User: My target is Neurocan core from Paramuricea clavata: MCYIVGNKTSHDYLTWPEAEKKCQRIGNNGHLVSIHSQSQQNFIRSLQRRRESIPMWIGLNDLGTEANYKWTDESTYNYSNWASGQPDNYFRKEDCIHLVVGTGTWNDNNCHENKYSYICKAYNGMCIYAPLFIFKILHII
The starting minibinder is: SKYEEYADKIIKLILEGKKDEAYDEFFKFLDELVKEYGEDVPGLDVVSEEQVVRAMFKMLLKFRPEGLEKLAKDENLDPKLKKTLEEFLKEQQ

Predicted starting complex, target first:
């Protein structure tokens, strides 16, 4: 799976719908990321650590039906990593899911009142053409 | 050098089965490269796990090729790392 990782700079933080729309645009039919295994969660947590463990939107939400969580990419909801005591659907809030600061476990929050960074899934071909800076530097040193 | 030290630590972590900690150490190495040779590392904004692993093996090949050979012979190597390492080494022939 190919990921696009949002910036740690608060100027680039988005509401959940804004982040999903951005992932669709920049990921060439992308979405906010879906997570299906502990192995995938661990790698995504490593990407979050690379961004100072800031909170980051993922594709899980219950916007269609309260407490019926779905991935925006329509993939099967077959894995979870909820933080202790989560989700807490207080008074039928629109709930969108983010990686918790510092831990990367899952928390629900209001989709429109919060702005976070994000992780997209993208068309796999985008990672094949990723910038070569790292490889260039390794040739020189 | 400090880059060889990163490579040593990464190899040790991989041999201990600590794949995620090895990735963190590799990301610290990349941050050091950015400090020294550039302001941006665009490839880190668009990544796959396979691409990270390939870049890490290229770094290990450069600074500790004997350590990379040790990884290739490790019967307990993480299956995803093993698959990618086999493919990576074929490409180097």
């Amino acid at each position: 799976m190919c990921y696009i990782v949002g910036n740690k700079t608060s100027h680039d933080y988005l509401t959940w719908p804004e982040a999903e729309k951005k992932c669709q645009r920049i990921g060439n039919n992308g979405h906010l990321v879906s997570i299906h295994s502990q192995s995938q969660q661990n790698f995504i947590r490593s990407l979050q650590r690379r961004r100072e463990s800031i909170p980051m939107w993922i594709g899980l939400n219950d916007l269609g039906t309260e407490a019926n969580y779905k991935w925006t990419d329509e993939s099967t909801y077959n894995y979870s990593n909820w933080a202790s005591g989560q989700p807490d659907n207080y008074f039928r809030k629109e709930d969108c899911i983010h990686l918790v600061v510092g831990t990367g476990t899952w928390n629900d929050n209001n989709c429109h009142e919060n702005k976070y960074s994000y992780i997209c899934k993208a068309y796999n071909g985008m990672c094949i053409y990723a910038p070569l800076f790292i490889f260039k530097i390794l040739h020189i040193i | 050098s400090k880059y060889e030290e990163y490579a040593d630590k990464i190899i040790k972590l991989i041999l201990e089965g600590k794949k995620d900690e090895a990735y963190d150490e590799f990301f610290k190495f990349l941050d050091e490269l950015v400090k020294e040779y550039g302001e941006d590392v665009p490839g880190l904004d668009v990544v796959s796990e396979e691409q990270v692993v390939r870049a890490m093996f290229k770094m290990l090949l450069k600074f500790r090729p004997e350590g990379l050979e040790k990884l290739a012979k490790d019967e307990n190597l993480d299956p995803k790392l093993k698959k990618t390492l086999e493919e990576f080494l074929k490409e180097q022939q």
Where do they meet?

Expert: The binder's second and third helices lie against two helical stretches of the target, Ser39 to Arg51 and the largely hydrophobic Met126 to Ile140. A short binder strand pairs with the target's Cys2 to Val5. All structures and binding effects here are computed rather than measured.

User: What happens with arginine in place of the binder's Tyr23 and isoleucine in place of Val34?

Expert: This mutant gives a predicted gain and becomes the parent sequence. Both positions are in the second helix. Arg23 keeps tyrosine's contact with target Phe43 and adds hydrogen bonds to the target's Ser46 and Asn42 backbone. Ile34 reaches target Phe133, where valine has no steady contact. Either replacement could be responsible.

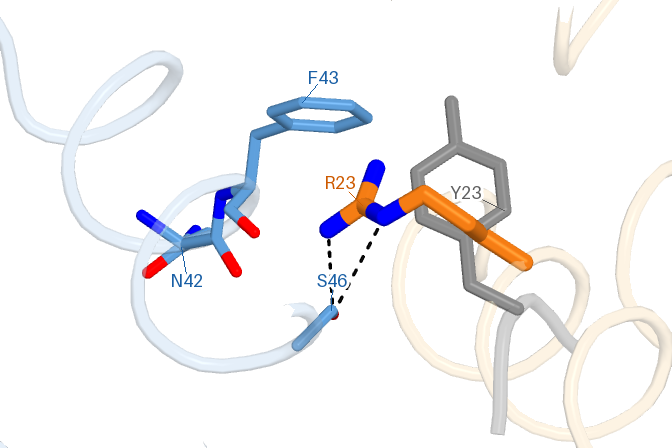
Arginine in place of Tyr23, with the old side chain gray, the new one orange, and target Asn42, Phe43 and Ser46 blue. These views use one predicted model apiece and draw its polar contacts as dashes; the text goes by what most predictions agree on, which may be fewer bonds.

User: And methionine in place of Leu44, with aspartate in place of Glu49?

Expert: A large loss is predicted. In a loop, Met44 trades target Gly6 for Ile4, Lys22, Ile26 and Tyr118. In the third helix, the shorter Asp49 still touches target Phe43. These contacts don't explain the loss.

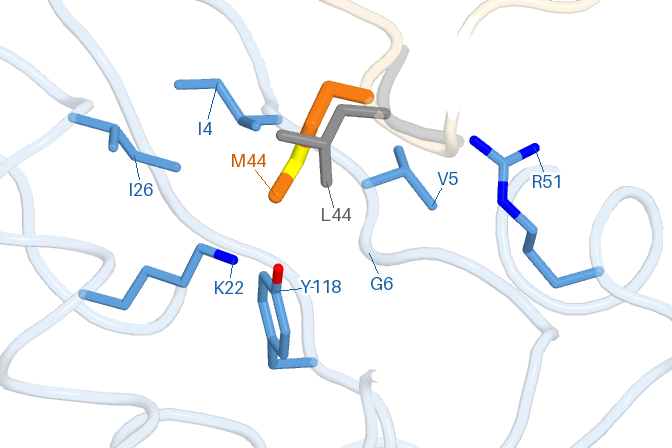
Methionine in place of Leu44, near target Ile4, Gly6, Lys22, Ile26 and Tyr118.

User: What about aspartate in place of Ser48?

Expert: Predicted binding is about the same, so the parent sequence stays. This loop serine rests against target Cys2, while aspartate only grazes the target's Met1, Cys2 and Ala130.

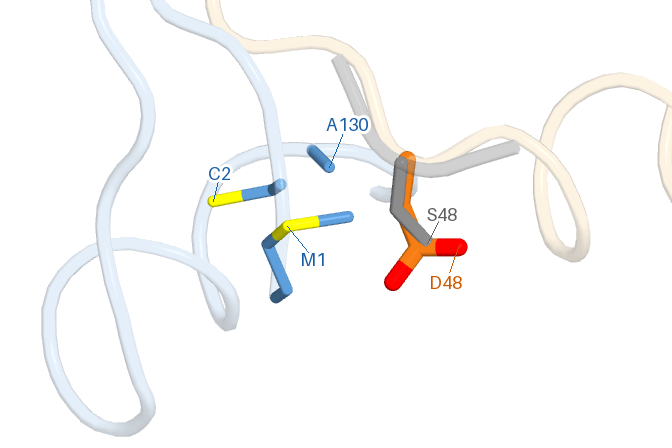
Aspartate in place of Ser48, beside target Met1, Cys2 and Ala130.

User: Glutamate in place of Arg23, plus arginine in place of Lys62?

Expert: The pair brings a large predicted loss, and the mutant cannot be placed reliably. In the parent sequence, Arg23 donates hydrogen bonds to target Asn42 and Ser46, and third-helix Lys62 to the backbone of target Leu138 and Ile141. Glutamate's charged side chain cannot donate such bonds, though either replacement may be at fault.

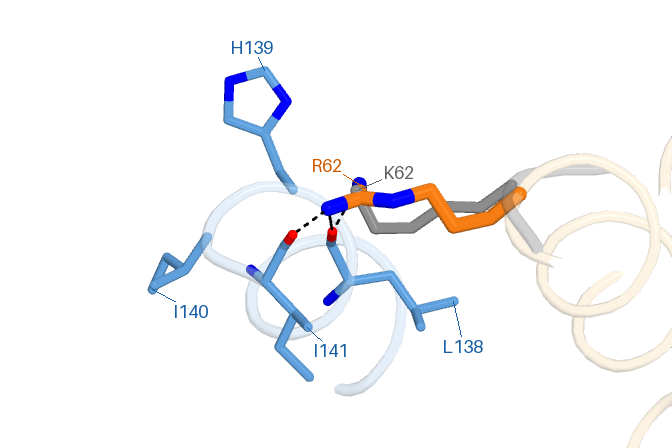
Arginine in place of Lys62, with target Leu138 through Ile141.

User: How does lysine in place of Arg54 fare?

Expert: The prediction is essentially unchanged, and Arg54 stays. Both side chains are positive, and neither makes lasting contact with the target from this third-helix position.

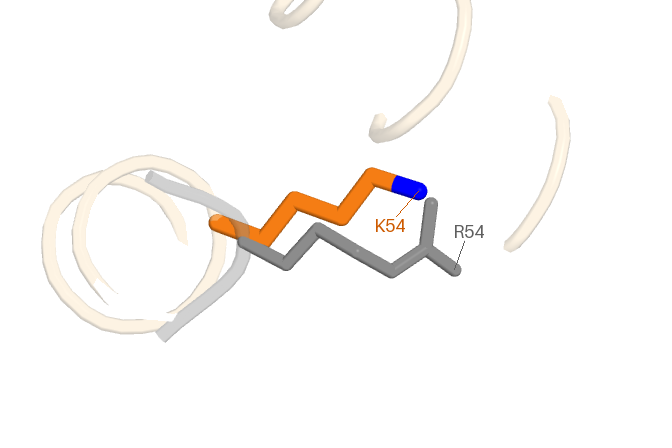
Lysine in place of Arg54, with no target residue close enough to draw.

User: And lysine in place of Glu49?

Expert: That mutant shows a large predicted loss, although lysine keeps the contact with target Phe43 and adds a hydrogen bond to target Ser39. The new bond apparently cannot make up for whatever glutamate provides.

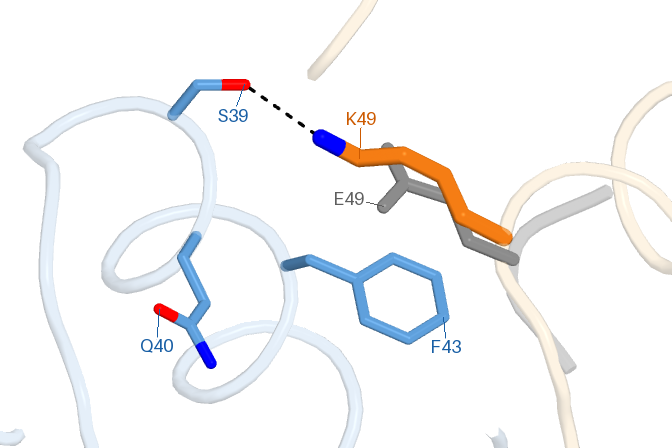
Lysine in place of Glu49, near target Ser39, Gln40 and Phe43.

User: What of alanine in place of Gly38 and glutamate in place of Lys62?

Expert: The result is a predicted loss. Loop position 38 has no steady target contact either way. Glu62 gives up lysine's hydrogen bonds to the backbone of target Leu138 and Ile141, and only brushes Leu138. That is a plausible cause, but losing glycine's flexibility may also matter.

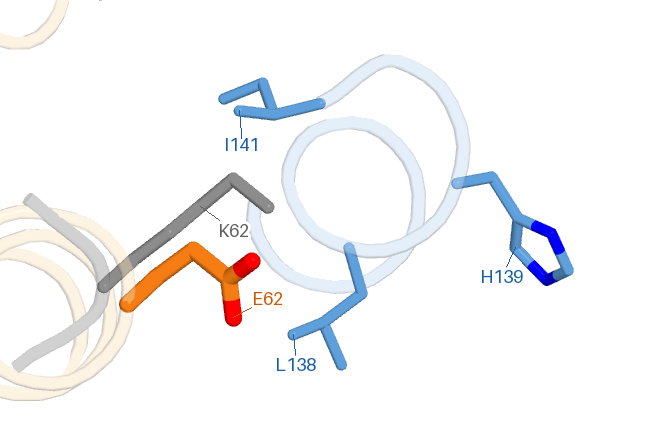
Glutamate in place of Lys62, beside target Leu138, His139 and Ile141.

User: What does aspartate in place of Glu49 do alone?

Expert: It causes a large predicted loss, with no dependable binding arrangement. This replacement could therefore account for the earlier loss alongside Met44. Since aspartate keeps the charge and lysine offers length, I infer that this position beside target Phe43 needs both glutamate's reach and its charge.

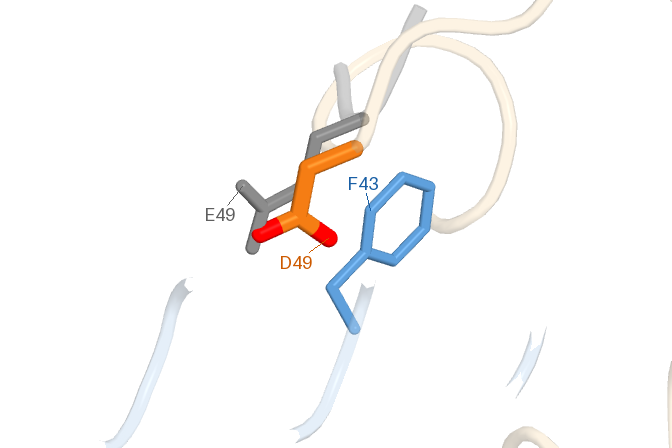
Aspartate in place of Glu49, next to target Phe43.

User: And glutamate in place of Asp31?

Expert: The predicted loss is large. Both acids form a salt bridge from the second helix to target Arg50, so the contacts offer no explanation. The extra methylene may suit the spacing less well.

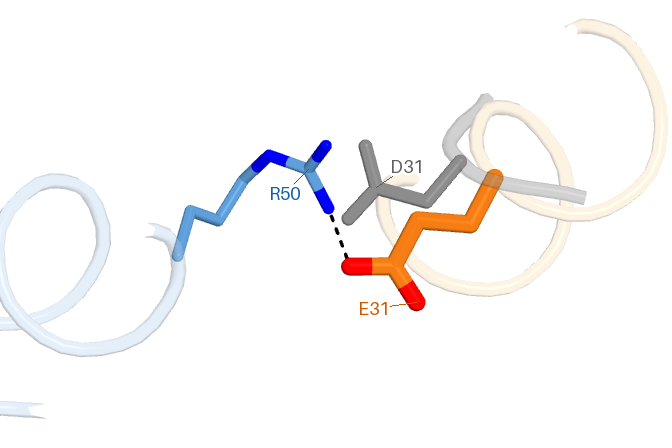
Glutamate in place of Asp31, next to target Arg50.

User: How about leucine in place of Asp24 and valine in place of Phe27?

Expert: Together they produce a large predicted loss and leave the binder's placement uncertain. In the parent sequence's second helix, Asp24 hydrogen-bonds to target Ser46 and pairs with target Arg49, while Phe27 covers the target's Ser46, Leu47 and Arg50. Leucine lacks the charge and valine is much smaller than the ring, so both may contribute.

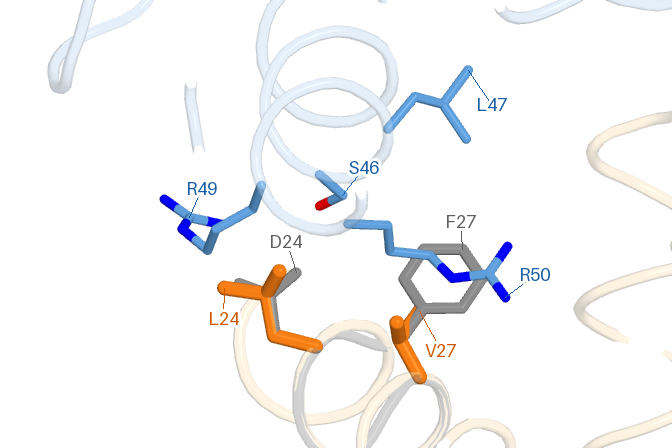
Leucine in place of Asp24 and valine in place of Phe27, laid onto the earlier pose by target Ser46, Leu47, Arg49 and Arg50.

User: Valine in place of Asp20?

Expert: Here the prediction is a large loss. Valine still touches target Asn42 from the second helix but cannot make aspartate's hydrogen bond. The binder's Arg23 also loses both its hydrogen bonds, suggesting that Asp20 supports a small polar network.

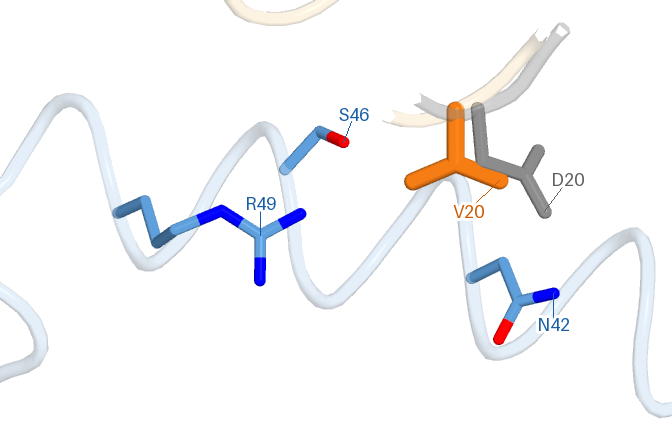
Valine in place of Asp20, with target Asn42, Ser46 and Arg49.

User: What about leucine in place of Phe29 and methionine in place of Val41?

Expert: A gain is predicted, and both enter the parent sequence. From its loop, the longer, flexible Met41 reaches target Phe133 and Lys136, where valine has no steady partner. In the second helix, Leu29 drops phenylalanine's faint contacts with target Ile134 and Leu138. The new packing may help, but neither replacement is tested alone.

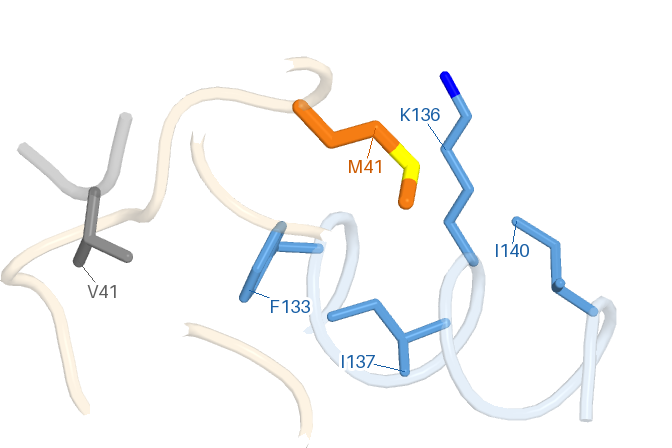
Methionine in place of Val41, with the old binder laid onto the new pose, near target Phe133, Lys136, Ile137 and Ile140.

User: And aspartate in place of Lys28?

Expert: This yields a predicted gain and is carried forward. Lysine has no stable target contact from this second-helix position, whereas aspartate forms a salt bridge with target Arg49. An acid probably suits this arginine-rich stretch better than another positive charge.

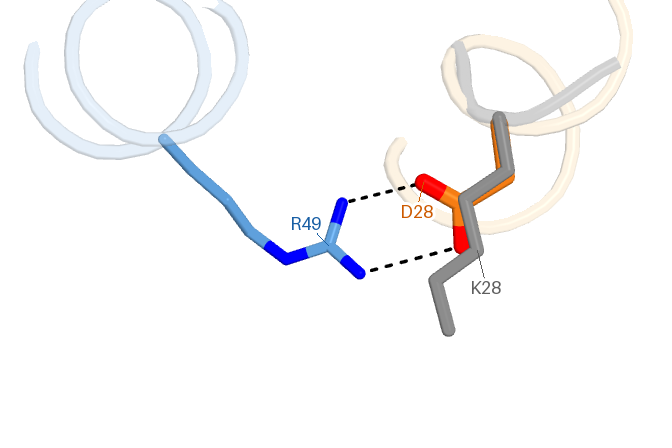
Aspartate in place of Lys28, beside target Arg49.

User: Serine in place of Asp20, with leucine in place of Phe26?

Expert: The mutant suffers a large predicted loss. Serine only skims target Asn42, without aspartate's hydrogen bond, and neither residue at second-helix position 26 steadily contacts the target. This fits the Val20 result, although Leu26 could also disturb the binder's own packing.

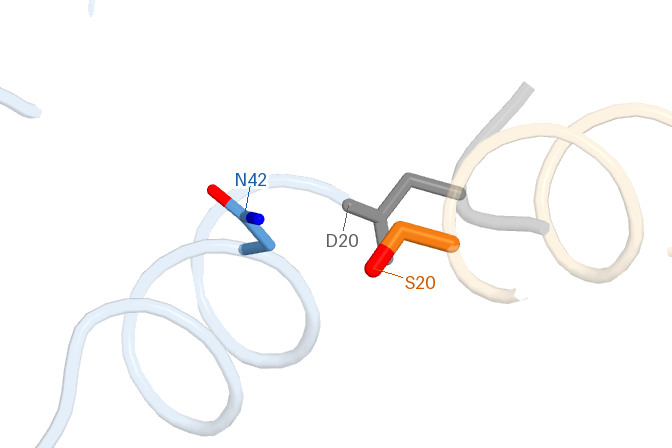
Serine in place of Asp20, next to target Asn42.

User: What follows from asparagine in place of Asp31 and arginine in place of Tyr37?

Expert: A large predicted loss follows. Neutral asparagine reduces the salt bridge with target Arg50 to a hydrogen bond. Further along the second helix, Arg37 keeps tyrosine's contact with target Ile140 but brings charge to a hydrophobic surface. Either could be costly.

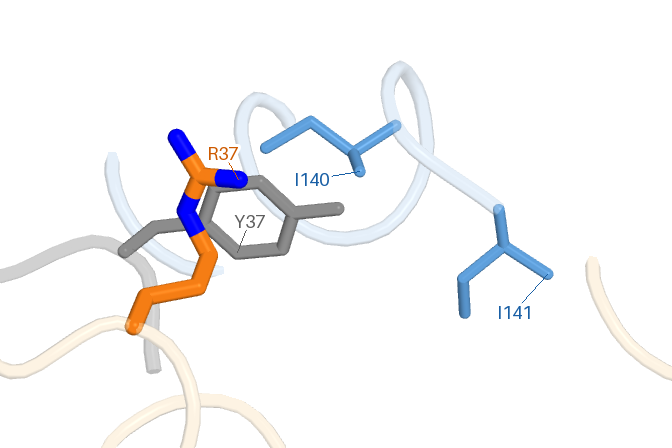
Arginine in place of Tyr37, near target Ile140 and Ile141.

User: And isoleucine in place of Val47?

Expert: Predicted binding holds about level, so valine stays. Both strand residues make a backbone hydrogen bond with target Tyr3 and touch target Leu47. Isoleucine also reaches target Phe43, without evident benefit.

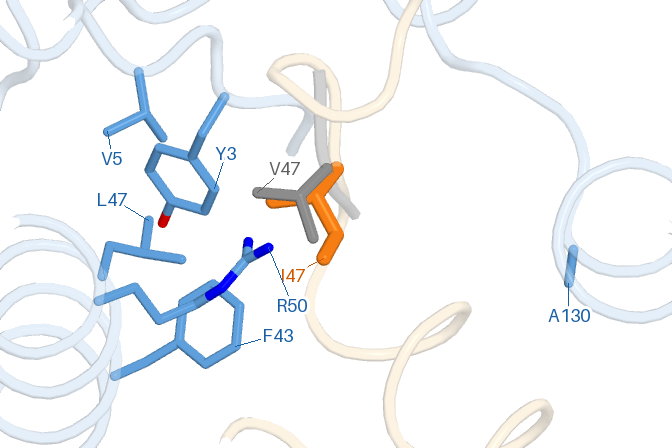
Isoleucine in place of Val47, near target Tyr3, Phe43 and Leu47.

User: What does aspartate in place of Ser48 do in the current parent sequence?

Expert: This time it gives a predicted gain and is kept. Serine lightly touches target Met1, Phe43 and Cys127, and aspartate just as lightly touches target Met1, Cys2 and Ala130, which doesn't explain the gain. The same replacement is neutral before Asp28, Leu29 and Met41 join the binder, so its effect may depend on that background.

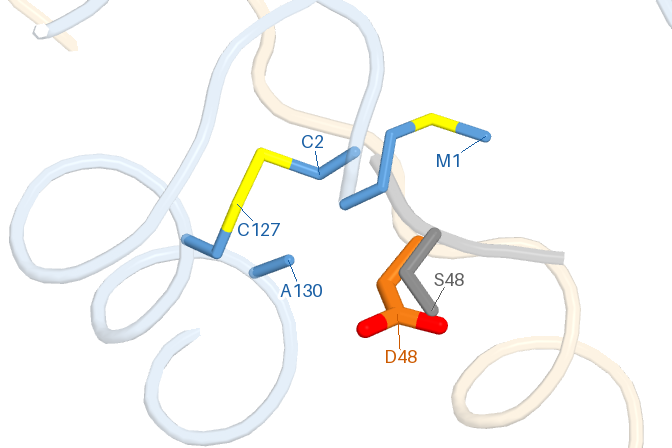
Aspartate in place of Ser48, with target Met1, Cys2, Cys127 and Ala130.

User: Which design is best overall?

Expert: That last mutant, with a large predicted gain over the start. It carries Arg23, Asp28, Leu29, Ile34, Met41 and Asp48: SKYEEYADKIIKLILEGKKDEARDEFFDLLDELIKEYGEDMPGLDVVDEEQVVRAMFKMLLKFRPEGLEKLAKDENLDPKLKKTLEEFLKEQQ

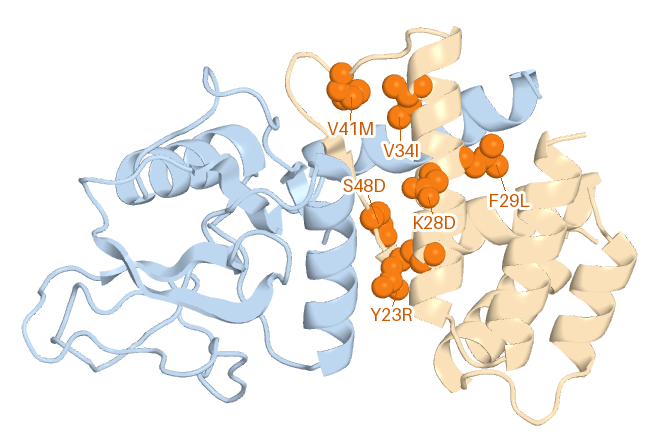
The whole final complex, with the target pale blue, the binder pale orange and side chains that differ from the start as orange spheres.

User: So what does this target want from a binder?

Expert: The predictions favor a second helix with well-placed polar groups. The binder's Asp20, Arg23 and Asp24 supply hydrogen bonds to target Asn42 and Ser46, while its Asp28 and Asp31 pair with target Arg49 and Arg50. Binder Phe27 and Glu49 lie against target Phe43, and the backbones of binder Asp45 and Val47 pair with the target's strand.

The target's hydrophobic stretch from Phe133 to Ile141 is met by nonpolar and aromatic binder side chains, including Leu30, Leu33, Ile34, Tyr37, Met59 and Phe63, with Lys62 donating a hydrogen bond to the target's backbone. Binder Leu29 and Met41 are favored as a pair, and Asp48 in their company, though none holds a firm contact in the final model.

The predictions argue against removing the binder's hydrogen bond at Asp20, lengthening Asp31, or shortening Glu49 or reversing its charge. Paired replacements also suggest avoiding acids at 23 and 62, and losing Asp24 and Phe27 together. Keeping a charge or adding a contact is not always enough, as side-chain length appears to matter too.